# Swapping side chains on a nanobody against a CheW-like domain

The target was a CheW-like domain-containing protein from Eubacteriales: MMEIRYVLFSIGEQEYCIDIDCVEGINKLKDFKVLKVPNTQSYIEGIINLRGSVIPLYNLRKKFQFEDQQYSRDCEILIVSMKGMKVGFIVDTVLDIIKLNESNIDLASDLFTQINSEFIYGIGKSENKMLILLDVQHILTREERDHIIPLAKEKVQTEEDLLTS

The starting binder was a 116-residue nanobody: QVQLQESGGGLVQAGGSLRLSCVASGRIADNSSLVWFRQAPGKERKFVAAIFFGLTQYAESVKGRFTISRDNAKNTVHLQMNSLKPEDTAVYYCHSREPSSGDHYWGKGTQVTVSS

Backbone model:
Amino acid sequence: MMEIRYVLFSIGEQEYCIDIDCVEGINKLKDFKVLKVPNTQSYIEGIINLRGSVIPLYNLRKKFQFEDQQYSRDCEILIVSMKGMKVGFIVDTVLDIIKLNESNIDLASDLFTQINSEFIYGIGKSENKMLILLDVQHILTREERDHIIPLAKEKVQTEEDLLTS
Amino acid sequence: QVQLQESGGGLVQAGGSLRLSCVASGRIADNSSLVWFRQAPGKERKFVAAIFFGLTQYAESVKGRFTISRDNAKNTVHLQMNSLKPEDTAVYYCHSREPSSGDHYWGKGTQVTVSS
Repeated sequence: MMEIRYVLFSIGEQEYCIDIDCVEGINKLKDFKVLKVPNTQSYIEGIINLRGSVIPLYNLRKKFQFEDQQYSRDCEILIVSMKGMKVGFIVDTVLDIIKLNESNIDLASDLFTQINSEFIYGIGKSENKMLILLDVQHILTREERDHIIPLAKEKVQTEEDLLTS
Repeated sequence: QVQLQESGGGLVQAGGSLRLSCVASGRIADNSSLVWFRQAPGKERKFVAAIFFGLTQYAESVKGRFTISRDNAKNTVHLQMNSLKPEDTAVYYCHSREPSSGDHYWGKGTQVTVSS
């Protein structure tokens, strides 16, 4: 009852977790044609068509402000549900599913008195590892989400016209 | 609604093998996690194995002996159980969680009995 399952993934040498219930797909980046969208933030790589749905792709390495290294086409995409929309997060590797008990989670609010990042839920302890638990619902700010919705609608309408006409 | 039905249980000697199947009677979303649990007489239900988009997890007591797999085309999950021990004796349950609603679906269970 007190155990929640997470999807474990890596970006660089860091490991992160998100709630398994937020994950709607795990795909290889190389399996998709990424349509670039001009005049967007650097961490937005573009959009893909996943079974008729237009999914924006976010580069979490850039979003988390790690050093800008070119990602491999062998990177993976985590498709997540976030506040009623589907988005794709480009990560280096999806590693495993894990279980964490709430007693093994230190909340970010208890660990960091002056952290301004709402997308970190806490630190989980599993075996000999400390794992950063992300709050998927807050990885994008409200402004970022509002910017994406109009852009995604424009691409969906264009894509739909080409596919149906 | 989804209904889950386990099969493949039975009586087997220690060191033997069984293959359990769980067939769904409705559509299971691709992003549903599928889990095997087991319950020995007089004990609580315990996790055995899980599968999610090809990722697998096993209880330590079954690692290396059991293998979970999923056939999406047939809406079926399997549990291959090798090198069975008497302590593996239990009713084995198939479980799925609907991601959008959070609903839990359970099968009625299949008995596995491992004799010494």

The site combined the target's helical residues Ile20 and Asp21, loop residue Val23, and strand residues Arg5, Val7, Glu24 to Asn27 and Val94 to Ile97. The nanobody met it mainly through CDR2, the second of its three binding loops. Residues are numbered sequentially along each chain, not by an antibody scheme.

All structures and binding changes here came from a computational model, and none was measured.

## Trial 1: p.Phe53Leu and p.Leu55Ala

The predicted affinity of the p.Phe53Leu and p.Leu55Ala variant came out behind that of the starting design. In CDR2, Phe53 had rested on the target's Glu24, Gly25 and Ile26, and Leu55 on the target's Ile26, Val94, Asp96 and Ile97. Smaller side chains may have covered these strands less well, though the variant could not be placed reliably.

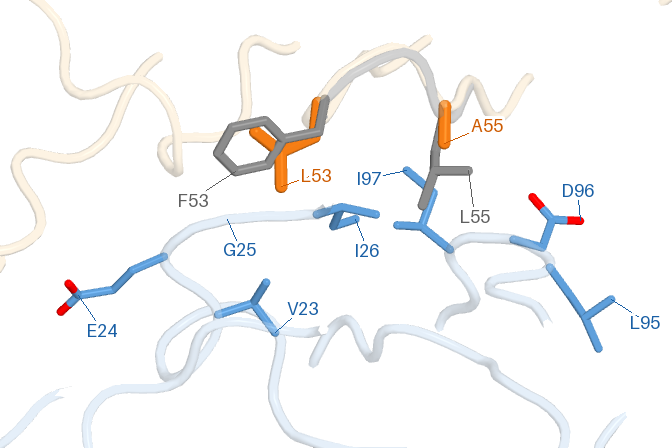
Swaps p.Phe53Leu and p.Leu55Ala are laid onto the earlier pose, with old side chains gray, new ones orange, and target residues including Glu24, Ile26 and Ile97 blue. Only one of the repeated predictions is pictured each time, with dashes for its possible hydrogen bonds; a bond that most other predictions lack is treated as absent in the text.

## Trial 2: p.Phe53Asn and p.Leu55Val

Together, p.Phe53Asn and p.Leu55Val seemed to hurt predicted binding relative to the start. At the same CDR2 positions, a ring became a small polar amide and leucine lost a carbon. No trustworthy pose emerged, so reduced nonpolar contact around the target's Ile26 was only a plausible explanation.

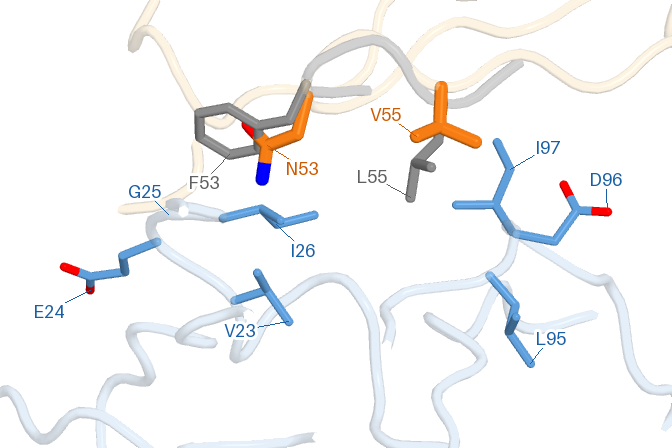
Swaps p.Phe53Asn and p.Leu55Val are overlaid on the earlier pose near target Gly25, Ile26 and Ile97.

## Trial 3: p.Asp30Arg and p.Ser33Phe

Under p.Asp30Arg and p.Ser33Phe, modelled affinity went down from its starting level. In CDR1, Asp30 had made no lasting contact, and Ser33 had only grazed the target's Ile20. The model could not settle where the variant sat, leaving it unclear whether the reversed charge or the bulky ring mattered.

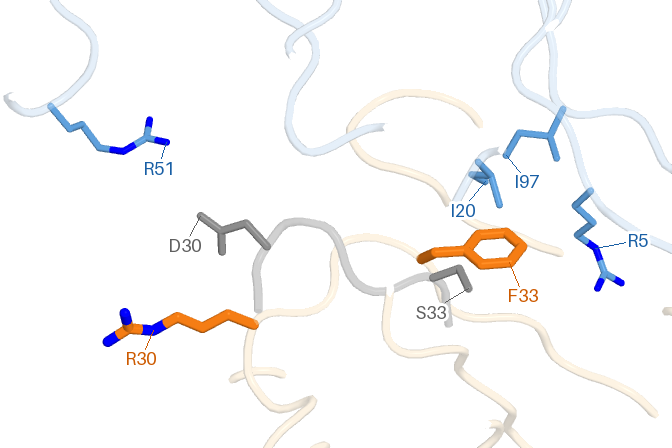
Swaps p.Asp30Arg and p.Ser33Phe appear with target Arg5, Ile20, Arg51 and Ile97.

## Trial 4: p.Ser33Asn and p.Phe52Leu

The outcome of p.Ser33Asn and p.Phe52Leu was a predicted loss of binding against the start. The binder's Phe52 had lain on a hydrophobic patch of target Val7, Ile20, Val23, Ile26 and Ile97. Leucine may have filled it less fully, while asparagine kept the binder's position 33 polar. The new contacts were too uncertain to check this.

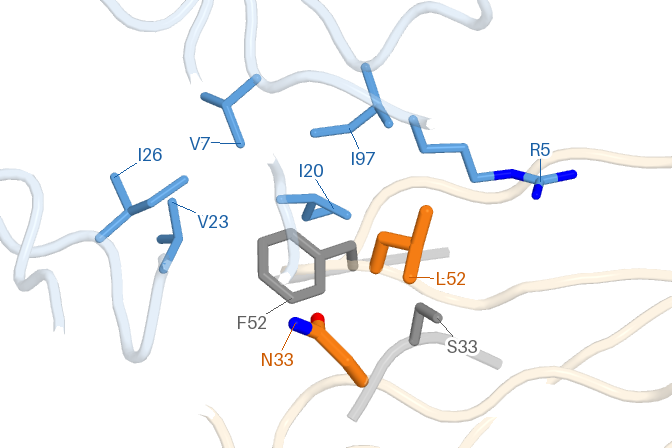
Swaps p.Ser33Asn and p.Phe52Leu are shown with target Val7, Ile20, Val23, Ile26 and Ile97.

## Trial 5: p.Phe53Tyr and p.Gln57Lys

With p.Phe53Tyr and p.Gln57Lys, the computed interaction was undermined relative to the start. One swap added a hydroxyl to the CDR2 ring lying along the target's Glu24 to Ile26. The other put a positive charge where the binder's Gln57 had touched the target's Ile97. Either group could be costly to shield from water, but there was no dependable pose to judge from.

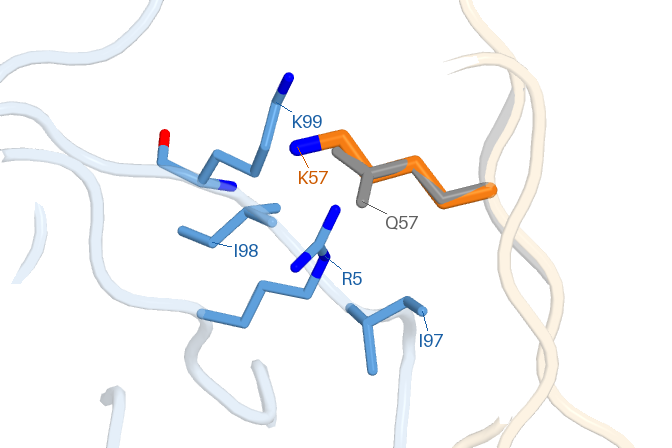
Swap p.Gln57Lys is laid onto the earlier pose beside target Arg5, Ile97, Ile98 and Lys99.

## Trial 6: p.Arg97Gly and p.Pro99Asp

The model said p.Arg97Gly and p.Pro99Asp weakened the interface, so the start remained the best design so far. In CDR3, Arg97 had formed a salt bridge with the target's Asp21, which the binder's Pro99 also brushed. The swaps removed that positive partner, added a potentially repelling acid and probably loosened the loop. The variant's position on the target was unresolved.

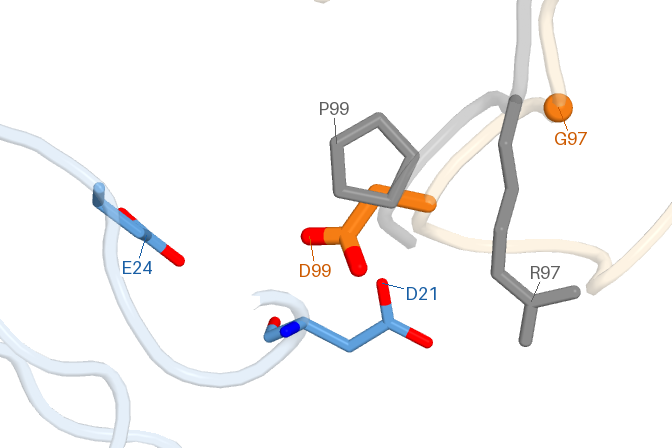
Swaps p.Arg97Gly and p.Pro99Asp are overlaid on the earlier pose with target Asp21 and Glu24.

## Trial 7: p.Ser33Ile and p.Gly54Ser

The predicted affinity of the p.Ser33Ile and p.Gly54Ser variant, set against the start, came out ahead. In CDR1, Ile33 packed against the target's Ile20, which serine had hardly reached. In CDR2, Ser54 lightly touched the target's Ile26, where glycine had made no steady contact. The binder's Gln57 also gained a hydrogen bond to the backbone of the target's Ile97.

Pairing two hydrophobic side chains was a plausible source of the gain, although neither swap was tested alone. Both were carried forward.

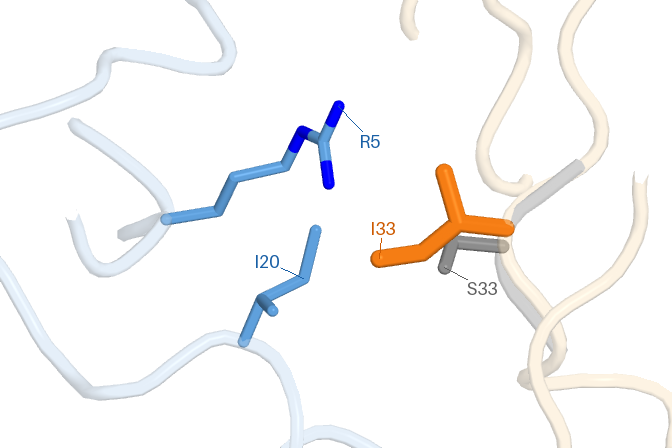
Swap p.Ser33Ile is shown beside target Arg5 and Ile20.

## Trial 8: p.Leu55Trp and p.Arg97Asp

Adding p.Leu55Trp and p.Arg97Asp to the best design so far seemed to help predicted binding greatly. The binder's Trp55 kept leucine's contacts with target Ile26, Val94, Asp96 and Ile97, reached Leu95, and hydrogen-bonded to the Val94 backbone. Tryptophan offers both a broad ring and an NH donor, which leucine's side chain lacks. In CDR3, the salt bridge changed partners: Arg97 had paired with the target's Asp21, whereas Asp97 paired with the target's Arg5.

The pose shifted too. The binder's Ile33 reached target Ile97, its Phe53 gained target Val23 while leaving Ile26, and its Ser54 hydrogen-bonded to the target's Ile26 backbone. The binder's Phe52 lost target Val7, and its Gln57 lost the backbone bond. The gain belonged to the pair of swaps, and both were kept in the new best design so far.

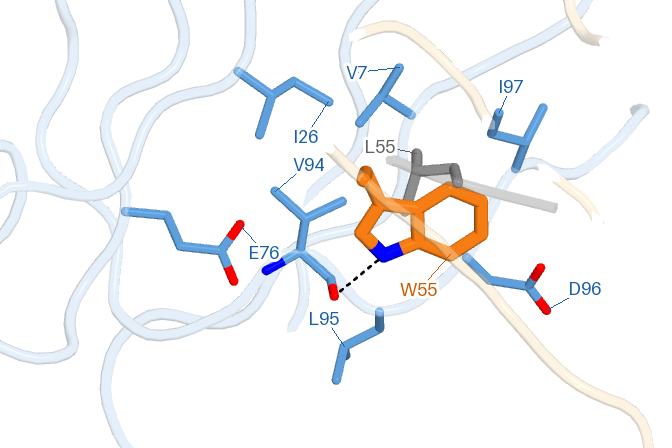
Swap p.Leu55Trp appears with target Ile26, Val94, Leu95, Asp96 and Ile97.

## Trial 9: p.Phe52Met and p.Trp55Leu

Under p.Phe52Met and p.Trp55Leu, predicted affinity fell far below that of the best design so far. The binder's Met52 held on to target Ile20, Val23 and Ile97 but missed Ile26, while its Leu55 gave up target Leu95 and the Val94 backbone bond.

Elsewhere in the binder, Ser54 lost its hydrogen bond and Ile33 left target Ile97. Binder residues Asn31 and Gln57 gained bonds to the target backbone, and Phe53 regained target Ile26, but these apparently could not make up for the losses.

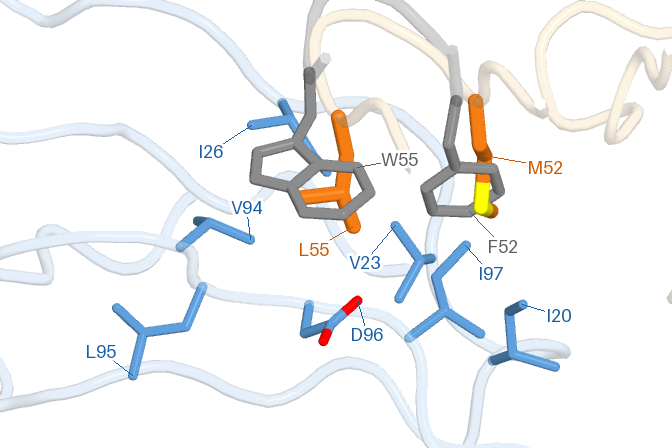
Swaps p.Phe52Met and p.Trp55Leu are shown with target Ile20, Ile26, Val94 and Leu95.

## Trial 10: p.Phe53Ile and p.Trp55Leu

The outcome of p.Phe53Ile and p.Trp55Leu was a large loss of computed binding. The binder's Ile53 sat on target Gly25 and Ile26, whereas phenylalanine had covered Val23 to Gly25. Its Leu55 again lacked the contact with target Leu95 and the Val94 bond.

Among other rearrangements, the binder's Phe52 and Ser54 lost their respective packing and hydrogen bond with target Ile26, while its Asn31 and Gln57 gained backbone bonds. The resemblance to trial 9 suggested that tryptophan helped position the surrounding loop.

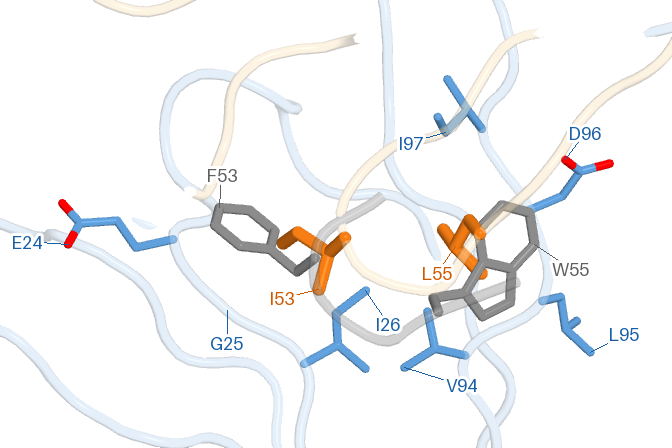
Swaps p.Phe53Ile and p.Trp55Leu appear with target Glu24 to Ile26 and Val94 to Ile97.

## Trial 11: p.Phe53Tyr and p.Ser54Pro

Due to p.Phe53Tyr and p.Ser54Pro, the modelled interaction was severely undermined. In the best design so far, Phe53 lay along target Val23 to Gly25, and the neighbouring Ser54 bonded to the target's Ile26 backbone. Proline cannot donate a hydrogen bond and restricts loop shape, so it may have disrupted this arrangement. Without a reliable pose, tyrosine's part remained unclear.

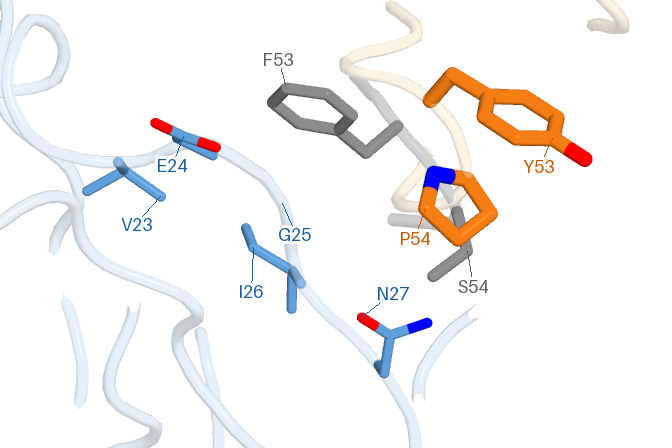
Swaps p.Phe53Tyr and p.Ser54Pro are drawn beside target Val23 to Asn27.

## Trial 12: p.Ile33Glu and p.Phe52Tyr

According to the model, p.Ile33Glu and p.Phe52Tyr greatly weakened the interface. The binder's Ile33 and Phe52 had both pressed against target Ile20 and Ile97, with the ring also covering Val23 and Ile26. The variant could not be placed with confidence, but a charge and a hydroxyl would be expected to suit that oily patch poorly.

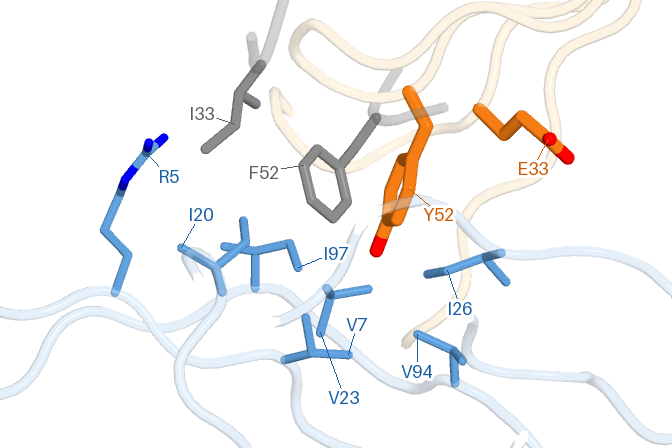
Swaps p.Ile33Glu and p.Phe52Tyr are shown with target Ile20, Val23, Ile26 and Ile97.

## Trial 13: p.Phe52Pro and p.Trp55Phe

The predicted affinity of the p.Phe52Pro and p.Trp55Phe variant came out far behind the best design so far. Proline removed the CDR2 ring covering the patch around target Ile20. Phenylalanine kept the binder's position 55 aromatic, but was smaller and had no ring NH to offer the target's Val94 backbone. Either change could have mattered, and no convincing pose was found.

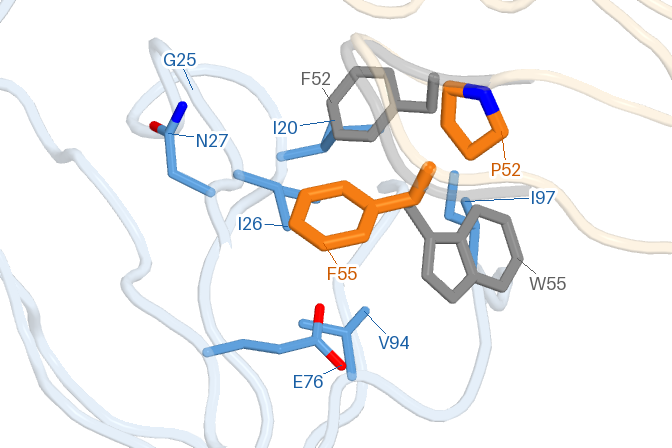
Swaps p.Phe52Pro and p.Trp55Phe are laid onto the earlier pose near target Ile20, Ile26, Val94 and Ile97.

## Trial 14: p.Pro99Leu and p.Ser100Ala

The CDR3 swaps p.Pro99Leu and p.Ser100Ala seemed to hurt predicted binding relative to the best design so far. Leucine rested on the target's Ile20, as proline had, but alanine lost serine's hydrogen bond to the target's Asp21. The missing hydroxyl was the most visible explanation, though replacing proline could also have relaxed the loop.

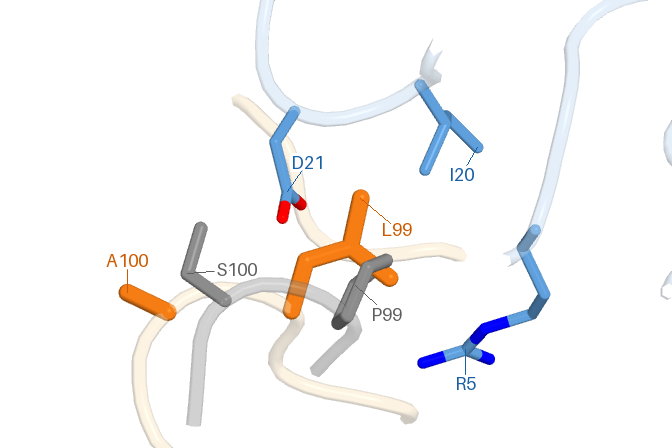
Swaps p.Pro99Leu and p.Ser100Ala appear with target Arg5, Ile20 and Asp21.

## Trial 15: p.Phe53Tyr and p.Trp55Ala

Under p.Phe53Tyr and p.Trp55Ala, computed affinity went down sharply. The binder's Tyr53 kept the contacts with target Val23 to Gly25 and added Ile26. Its Ala55, however, touched only target Val94, without tryptophan's backbone bond or wide reach. That pointed to the lost tryptophan as the likelier cause, without clearing tyrosine.

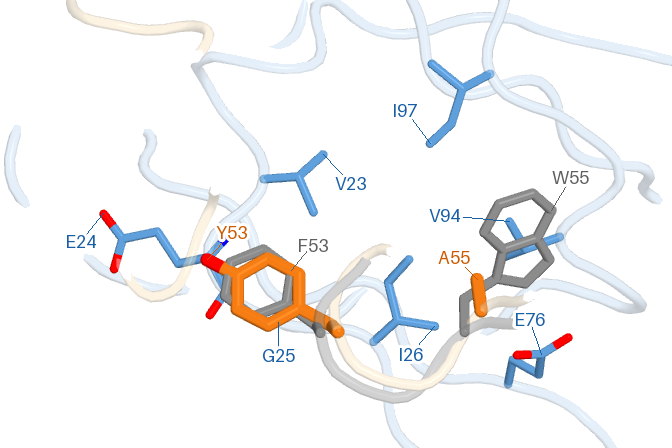
Swaps p.Phe53Tyr and p.Trp55Ala are shown with target Val23 to Ile26, Val94 and Ile97.

## Trial 16: p.Asp97Asn and p.Pro99Leu

The outcome of p.Asp97Asn and p.Pro99Leu was a large predicted loss of binding. The binder's Asp97 had formed a salt bridge with the target's Arg5, which the similarly sized but neutral asparagine only skimmed. The binder's Leu99 still met target Ile20, and its Phe53 picked up target Ile26. Trial 14 had included the same leucine with a smaller loss, suggesting that the negative charge mattered here.

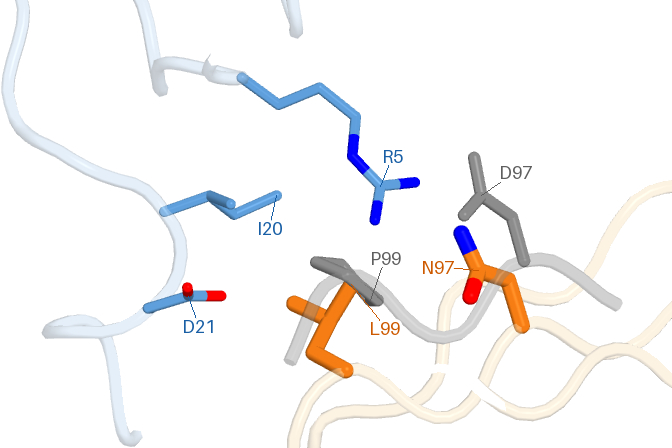
Swaps p.Asp97Asn and p.Pro99Leu are drawn with target Arg5, Ile20 and Asp21.

## Trial 17: p.Phe53Ile and p.Ser54Ala

With p.Phe53Ile and p.Ser54Ala, the predicted interaction was heavily undermined compared with the best design so far. The binder's Ile53 kept target Glu24 and Gly25 but lost Val23, and its Ala54 merely brushed target Ile26, with no hydrogen bond.

Although unchanged, the binder's Trp55 lost target Leu95 and the Val94 bond, while its Pro99 gained contact with target Arg5. The neighbouring CDR2 residues appeared to depend on one another for their fit.

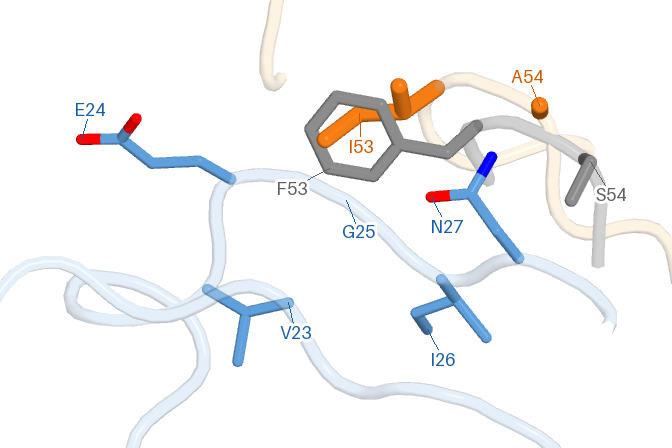
Swaps p.Phe53Ile and p.Ser54Ala appear beside target Val23 to Asn27.

## The best design

The overall best came from trial 8 and carried p.Ser33Ile, p.Gly54Ser, p.Leu55Trp and p.Arg97Asp. Its predicted binding was far better than the starting design's, and its interface was modelled with moderate confidence.

Its sequence was: QVQLQESGGGLVQAGGSLRLSCVASGRIADNSILVWFRQAPGKERKFVAAIFFSWTQYAESVKGRFTISRDNAKNTVHLQMNSLKPEDTAVYYCHSDEPSSGDHYWGKGTQVTVSS

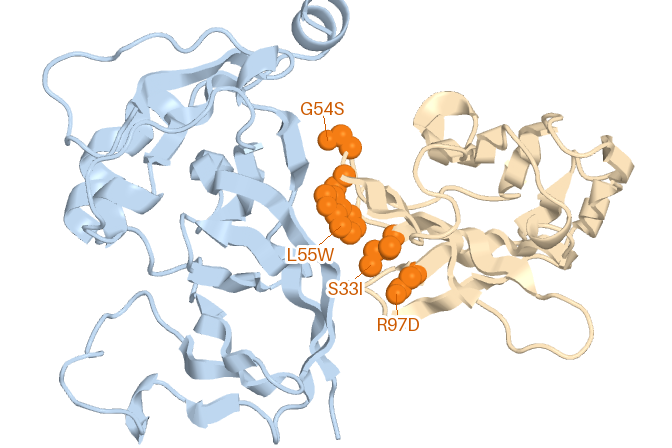
The final complex shows the target in pale blue and the binder in pale orange, with side chains changed from the start as orange spheres.

## What this target wants from a binder

The predictions favored a hydrophobic core built around CDR2. On the binder, that meant Phe52 over target Ile20, Val23, Ile26 and Ile97, Phe53 along target Val23 to Gly25, and a large Trp55 spanning target Ile26 and Val94 to Ile97. From CDR1, the aliphatic Ile33 added cover on target Ile20 and Ile97.

They also favored well-placed polar groups. The binder's Ser54 and Trp55 bonded to the target backbone at Ile26 and Val94, respectively, and its negatively charged Asp97 paired with target Arg5. Further hydrogen bonds joined binder Ser100 to target Asp21 and binder Gln57 to target Asp96.

The predictions disfavored variants that shrank the CDR2 aromatics, added hydroxyls to them or put proline in that loop, as well as those that charged binder position 33, neutralized position 97, or removed the hydroxyl at 54 or 100. Because swaps always came in pairs, these preferences are inferences about a modelled interface, and real binding remains untested.